# Mutating a nanobody against Salmonella YigZ

The starting design is a 126-residue nanobody modelled against the IMPACT family member YigZ from Salmonella enterica. Every structure and binding outcome here is computed, and none is measured.

Target sequence: MNQALRQLATQRKTPLTEYTLQCEYGQLAGIEALLGQFAGKIVSSDYQASVRLRVALPFAHVNVFSTKLADFSRGSLQLLAIEE

Starting nanobody, numbered sequentially rather than by an antibody scheme: QVQLQESGGGLVQAGGSLRLSCAASERAERVLSMGWFRQGPGKEREFAAAINWAGGSTYYADSVKGRFTISRDNDKNTVYLQMNSLKPDDTAVYYCAASRYFLTRGYYDESKYDYWGQGTQVTVSS

Structure prediction before any mutation:
């Protein structure tokens, strides 16, 4: 098996990092759109009085995504570390 | 709980340098931002510097810009504050703090930080 092909295969998948995000129902579409721009996704949702999301995106994109998330929400949306 | 341990404080002459370290204990993956605050004699505690874990964005109080550099070592779960060109006004207890939020705003706000060290004394003599 060619060593160069193995290296290319192992480099093709970027691992995602996960975070918690608390938001309002009206913000869901915007958050999903932003996640899509940064190769991220919503992993799970917990629908209560407001929405608690588990989101995933590549580590390299977290800073820029977080900045745009704050701009989108006028500072009210900030990523939070996963609680275990 | 995340525990923070500062080290590297001490006595130094004006114009000198010190490097502070802050080691985070187990579960450091629960921390997305870290910072340094300081409290001088008879003063309120104030923000000095902060860094985000992803991307490495750094923030500084105006009073330390150009003289202090915050950095991190992911392999050791450790944050550093390199302090150059120290002045007597830099005399303070320096506290390491950590937040579960990825702070792009409000990094200067103590209420955003969930975990705090015990502090390390820095004294700058004339």
């Amino acid at each position: 098996m060619n060593q160069a092909l193995r290296q290319l295969a192992t480099q093709r998948k970027t691992p995602l990092t996960e975070y918690t995000l608390q938001c309002e129902y009206g913000q869901l579409a915007g958050i999903e759109a932003l996640l899509g721009q940064f190769a991220g996704k919503i992993v799970s949702s917990d629908y209560q009085a407001s929405v608690r999301l588990r989101v995933a995106l590549p580590f390299a994109h977290v800073n820029v995504f977080s900045t745009k998330l704050a701009d989108f929400s006028r500072g009210s949306l900030q990523l939070l570390a996963i609680e275990e | 709980q995340v525990q923070l341990q500062e080290s590297g404080g001490g006595l130094v002459q004006a114009g000198g340098s010190l490097r502070l370290s802050c080691a985070a204990s187990e579960r450091a993956e629960r921390v997305l931002s870290m910072g340094w605050f300081r409290q001088g004699p008879g003063k309120e505690r104030e923000f000095a510097a902060a860094i985000n874990w992803a991307g490495g964005s750094t923030y500084y109080a105006d009073s330390v810009k150009g003289r202090f550099t915050i950095s991190r070592d992911n392999d050791k779960n450790t944050v550093y504050l390199q302090m150059n060109s120290l002045k007597p006004d830099d005399t303070a207890v320096y506290y390491c703090a950590a937040s579960r939020y990825f702070l792009t705003r409000g990094y200067y706000d103590e209420s955003k930080y969930d975990y705090w060290g015990q502090g390390t004394q820095v004294t700058v003599s004339s």

The nanobody's CDR3 lies between a target helix and a neighbouring loop, where its Arg100 and Phe102 form backbone hydrogen bonds with the target's Ala81 and Leu79. CDR2 meets the helix around Val62 and Asn63, while CDR1 reaches Tyr19 and the terminal Glu84. Each step mutates one nanobody residue in the current lead, initially this design.

## Step 1: Phe102 to Arg

This CDR3 mutation scores far below the starting design. Phenylalanine rests against the target's Val62, Asn63 and Ser66, whereas arginine yields no reliable model of the complex. A charge is probably hard to bury here.

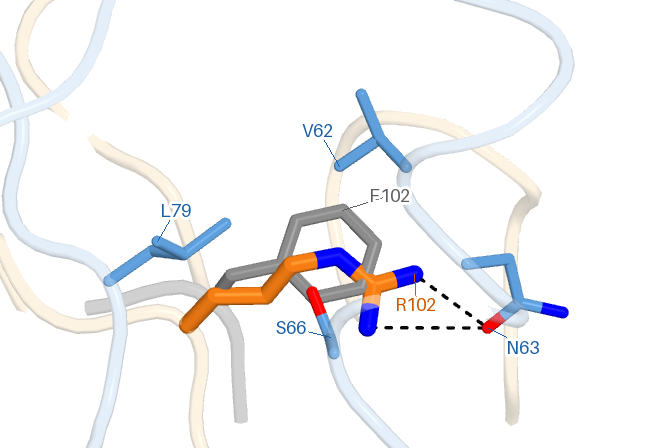
Phe102 to Arg beside target Val62, Asn63, Ser66 and Leu79, with the old side chain gray, the new one orange and the target blue. Throughout, dashed lines are the polar contacts of just the one model drawn; the text counts only contacts that most of the models share.

## Step 2: Arg30 to Ser

Predicted binding is essentially unchanged, and arginine stays. This CDR1 position trades a salt bridge with the target's Glu84 for a faint contact with Ala81, suggesting that the charge pair contributes little.

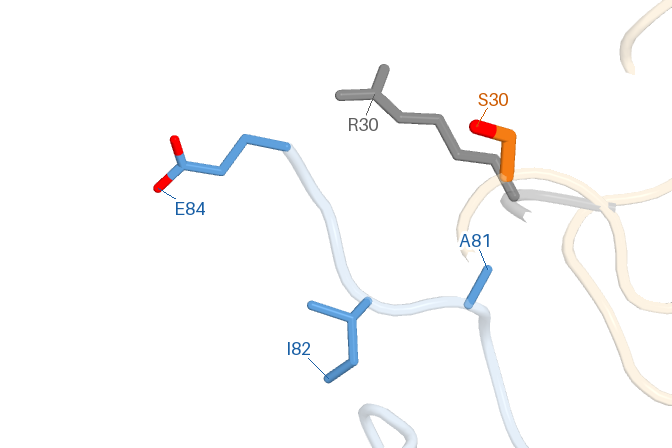
Arg30 to Ser with target Ala81, Ile82 and Glu84.

## Step 3: Phe102 to Val

Valine is predicted to strengthen binding, and this design becomes the current lead. It gives up the ring's contacts with the target's Asn63 and Ser66, keeps Val62, and now nestles against Leu79 while preserving their backbone hydrogen bond. A compact hydrophobic group seems to fit better between helix and loop.

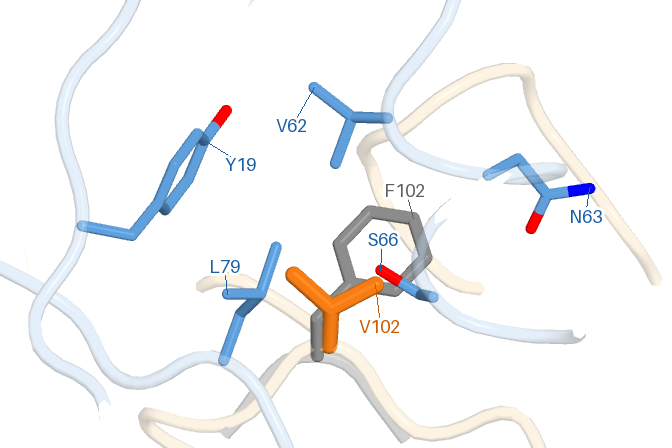
Phe102 to Val among target Tyr19, Val62, Asn63, Ser66 and Leu79.

## Step 4: Val102 to Ser

Serine scores far below the current lead. Where valine sat against the target's Val62 and Leu79, no dependable binding arrangement emerges. Small size is apparently insufficient: the side chain also needs to be nonpolar.

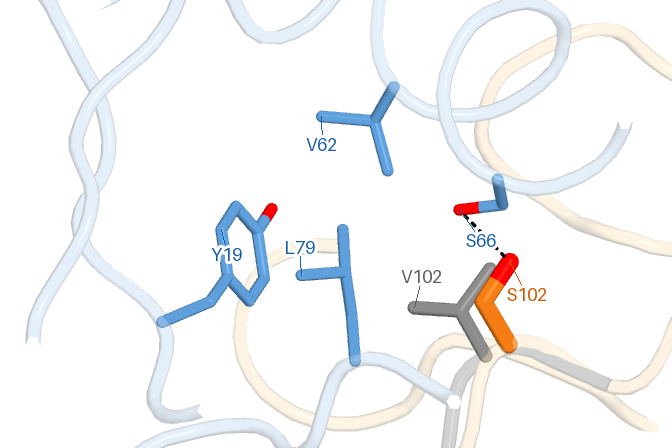
Val102 to Ser among target Tyr19, Val62, Ser66 and Leu79.

## Step 5: Arg105 to Glu

Reversing this CDR3 charge is predicted to weaken binding. Arginine forms a salt bridge with the target's Asp71, hydrogen bonds to the Gln78 backbone and lies along Ala70, Arg74 and Gly75. Glutamate retains only Ala70, and the nanobody's Thr104 loses its helix packing. Repulsion from Asp71 is a likely cause.

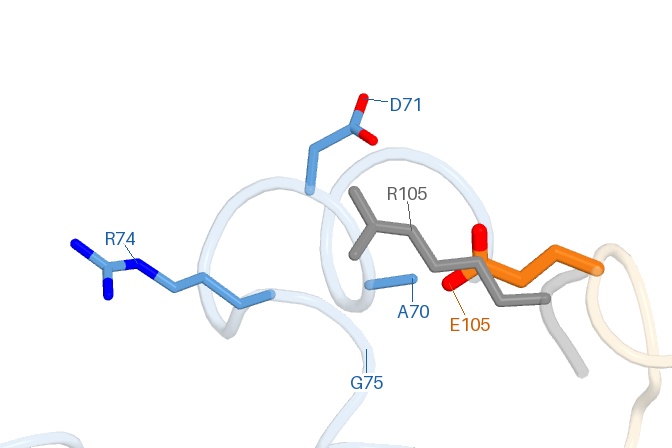
Arg105 to Glu near target Ala70, Asp71, Arg74 and Gly75.

## Step 6: Ala54 to Met

Methionine at this CDR2 position scores below the current lead. Alanine sits against the target's Val62 and Asn63. Methionine extends to Tyr19 and Phe59, keeps Val62 and makes a backbone hydrogen bond to Asn63. The wider reach brings no benefit, perhaps because the bulk disturbs how CDR2 sits.

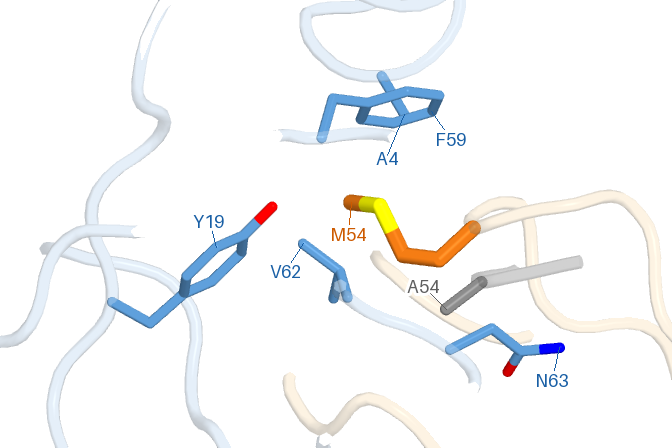
Ala54 to Met with target Ala4, Tyr19, Phe59, Val62 and Asn63.

## Step 7: Tyr59 to Thr

The mutant scores about level with the current lead, so tyrosine remains. Neither side chain at this CDR2 position touches the target consistently. Some contacts lapse elsewhere, including the salt bridge from nanobody Arg27 to target Glu84, without evident cost.

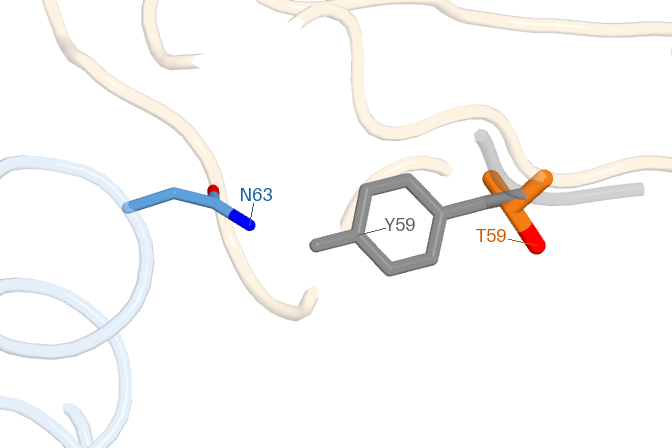
Tyr59 to Thr with target Asn63.

## Step 8: Asn52 to Tyr

This CDR2 mutation is predicted to weaken binding sharply. Asparagine hydrogen bonds to the target's Asn63. Tyrosine instead presses against Val62 and Asn63, and the nanobody's Ala54 shifts from those residues to Phe59. The ring probably costs both a polar match and its neighbour's fit.

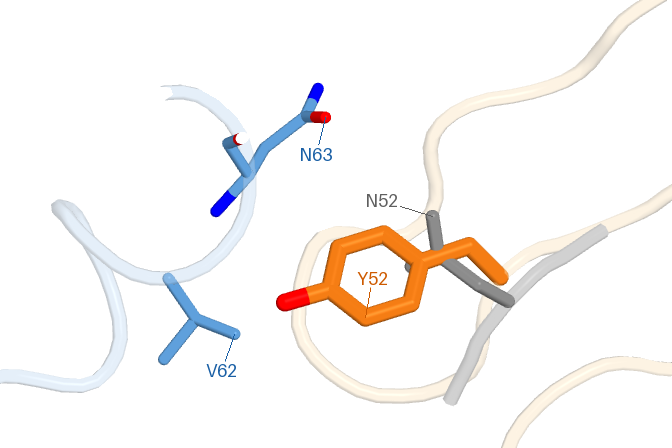
Asn52 to Tyr beside target Val62 and Asn63, with the old binder superimposed on the new pose.

## Step 9: Thr104 to Arg

With arginine here in CDR3, the design scores far below the current lead. Threonine lies against the target's Ser66 and Thr67, but the mutant cannot be placed with confidence. There may be too little room against the helix for a long, charged side chain.

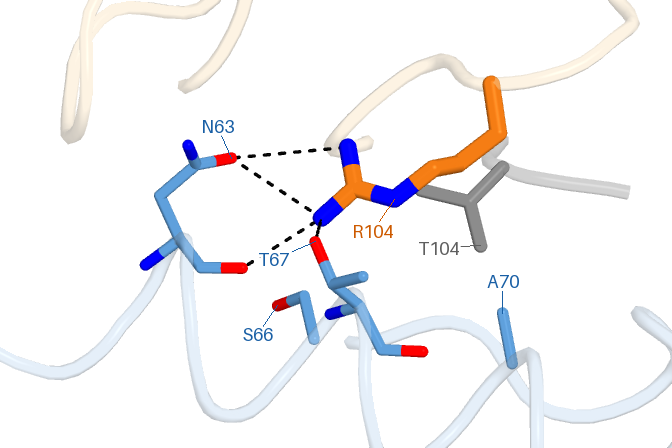
Thr104 to Arg near target Asn63, Ser66, Thr67 and Ala70.

## Step 10: Arg100 to Lys

Lysine makes no appreciable difference to predicted binding and is not adopted. It preserves arginine's contact with the target's Leu80 and backbone hydrogen bond with Ala81. It also pairs with Glu83, as arginine did in the starting design. Either long, basic residue seems to serve.

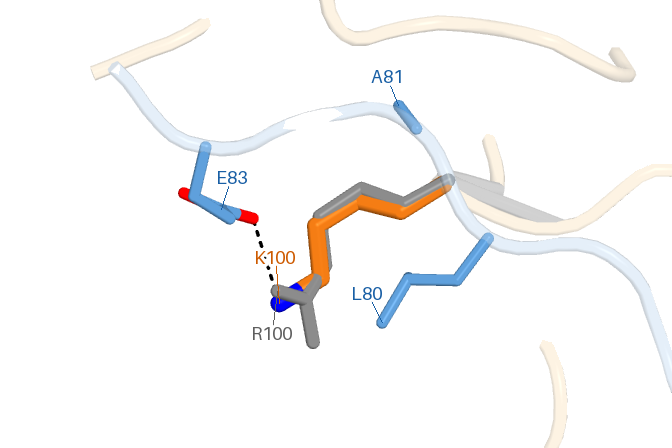
Arg100 to Lys alongside target Leu80, Ala81 and Glu83.

## Step 11: Ala54 to Lys

The lysine variant scores below the current lead. It exchanges alanine's contacts with the target's Val62 and Asn63 for one with Phe59. As with methionine, a long side chain appears to spoil a close fit.

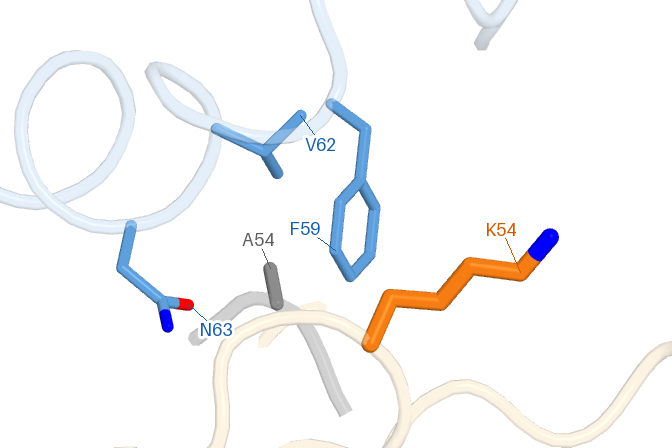
Ala54 to Lys near target Phe59, Val62 and Asn63.

## Step 12: Ala54 to Val

Valine is predicted to weaken binding. It touches the target's Phe59 and Val62 but loses Asn63, and the nanobody's Val102 loses contact with Val62. Every larger residue tried here falls short of alanine, which points to size as the constraint.

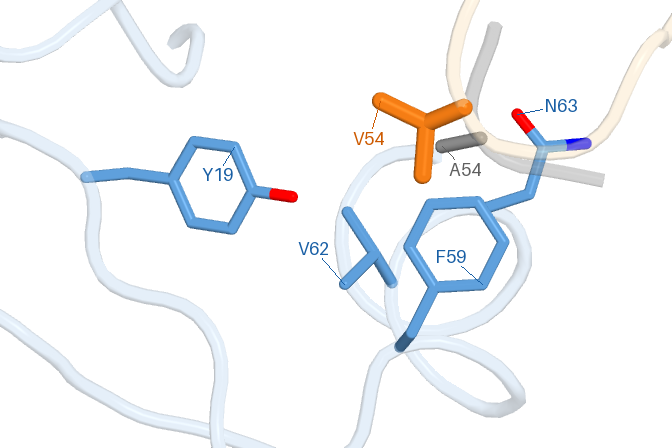
Ala54 to Val near target Tyr19, Phe59, Val62 and Asn63.

## Step 13: Ser57 to Trp

Tryptophan in CDR2 scores above the current lead and is carried forward with Val102. Serine's hydrogen bond to the target's Asn63 gives way to a broad ring lying over Asn63 and Val64. The nanobody's Ala54 gains a backbone hydrogen bond to Asn63, Val102 reaches Tyr19, and Thr104 shifts from Ser66 toward Asn63. Covering more of the helix plausibly helps seat both CDRs.

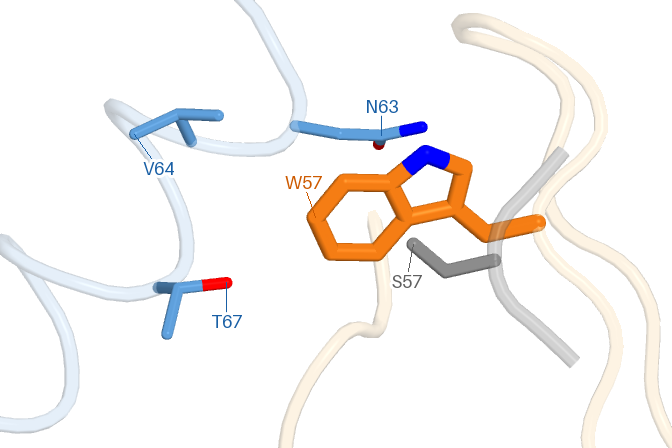
Ser57 to Trp with target Asn63, Val64 and Thr67.

## Step 14: Leu103 to Phe

Predicted binding weakens greatly with this CDR3 mutation. Both side chains only graze the target's Gln78, so direct contacts do not explain the drop. The contacts that the nanobody's Ala54, Val102 and Thr104 just gained disappear, hinting at an effect on loop shape.

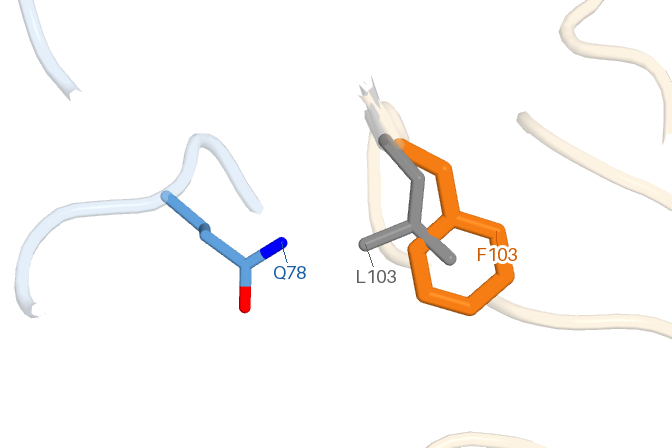
Leu103 to Phe beside target Gln78.

## Step 15: Tyr101 to Val

This design scores below the current lead. Valine touches the target's Gln78 and Leu80, as tyrosine does, but its CDR3 neighbours loosen: Arg100 loses target Leu80, Val102 loses Tyr19, and Thr104 loses its hydrogen bond to the Thr67 backbone. The ring may help brace CDR3.

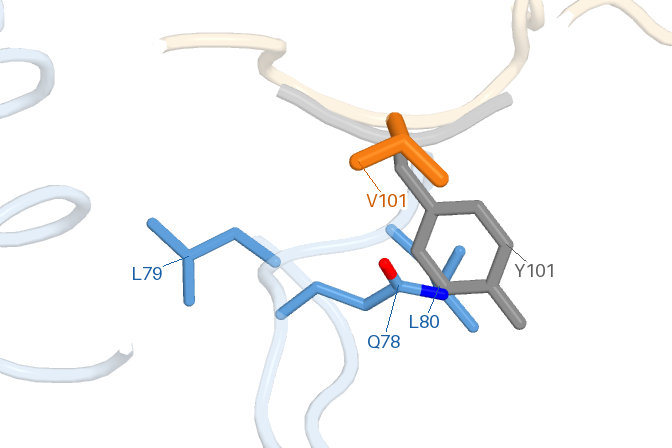
Tyr101 to Val against target Gln78, Leu79 and Leu80.

## Step 16: Thr104 to Gly

Removing the side chain is predicted to weaken binding. In the current lead, threonine contacts the target's Asn63 and Thr67 and hydrogen bonds to both the side chain and backbone of Thr67. Glycine merely brushes Thr67. Together with the arginine result, this suggests a need for a short, hydrogen-bonding side chain.

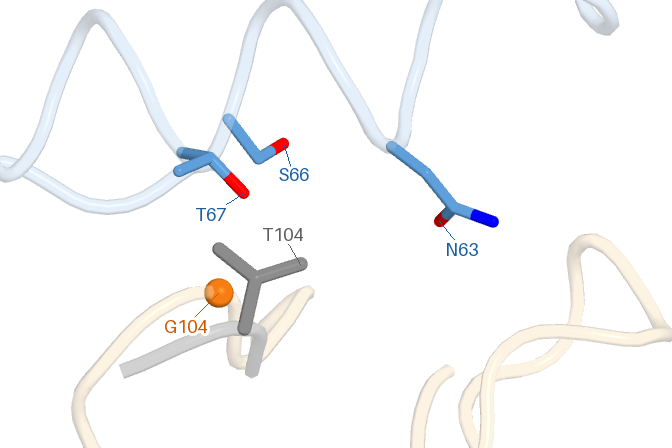
Thr104 to Gly near target Asn63, Ser66 and Thr67.

## Step 17: Trp57 to Lys

Lysine scores below the current lead. It hardly reaches the target's Asn63 and leaves Val64 uncovered, while the nanobody's Val102 and Thr104 lose contacts. A flexible, charged chain seems a poor substitute for the flat ring.

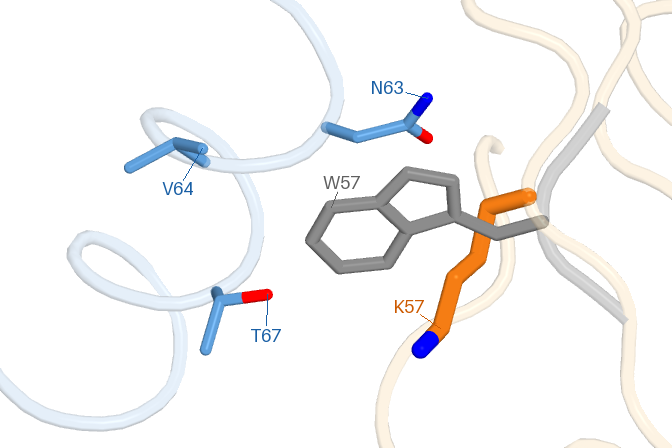
Trp57 to Lys with target Asn63, Val64 and Thr67.

## The final design and what the target favors

The best design combines Phe102 to Val with Ser57 to Trp. It scores far above the starting nanobody, and its interface is predicted with confidence.

Final sequence: QVQLQESGGGLVQAGGSLRLSCAASERAERVLSMGWFRQGPGKEREFAAAINWAGGWTYYADSVKGRFTISRDNDKNTVYLQMNSLKPDDTAVYYCAASRYVLTRGYYDESKYDYWGQGTQVTVSS

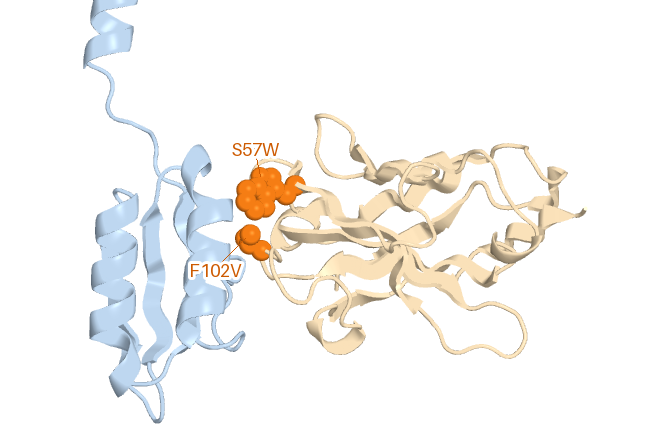
The final complex, with the target pale blue, the nanobody pale orange and the mutated side chains as orange spheres.

The predictions favor a compact hydrophobic residue at nanobody position 102, set among the target's Tyr19, Val62 and Leu79, with the backbone at 100 and 102 hydrogen bonded to the target loop. Along that loop, they favor tyrosine at 101 over Gln78 and Leu80, and accept arginine or lysine at 100 near Glu83.

Against the helix, the preferred nanobody residues are asparagine at 52 to hydrogen bond with Asn63, a small alanine at 54 beside Val62, and a broad aromatic at 57 over Asn63 and Val64. Threonine at 104 suits the target's Thr67, and a positive charge at 105 complements Asp71. Nanobody positions 30 and 59 appear more tolerant.

The predictions argue against polar or charged residues at nanobody position 102, extra bulk at 52, 54 or 104, glycine at 104 and a negative charge at 105. They also favor keeping Leu103 over phenylalanine, even though it scarcely meets the target.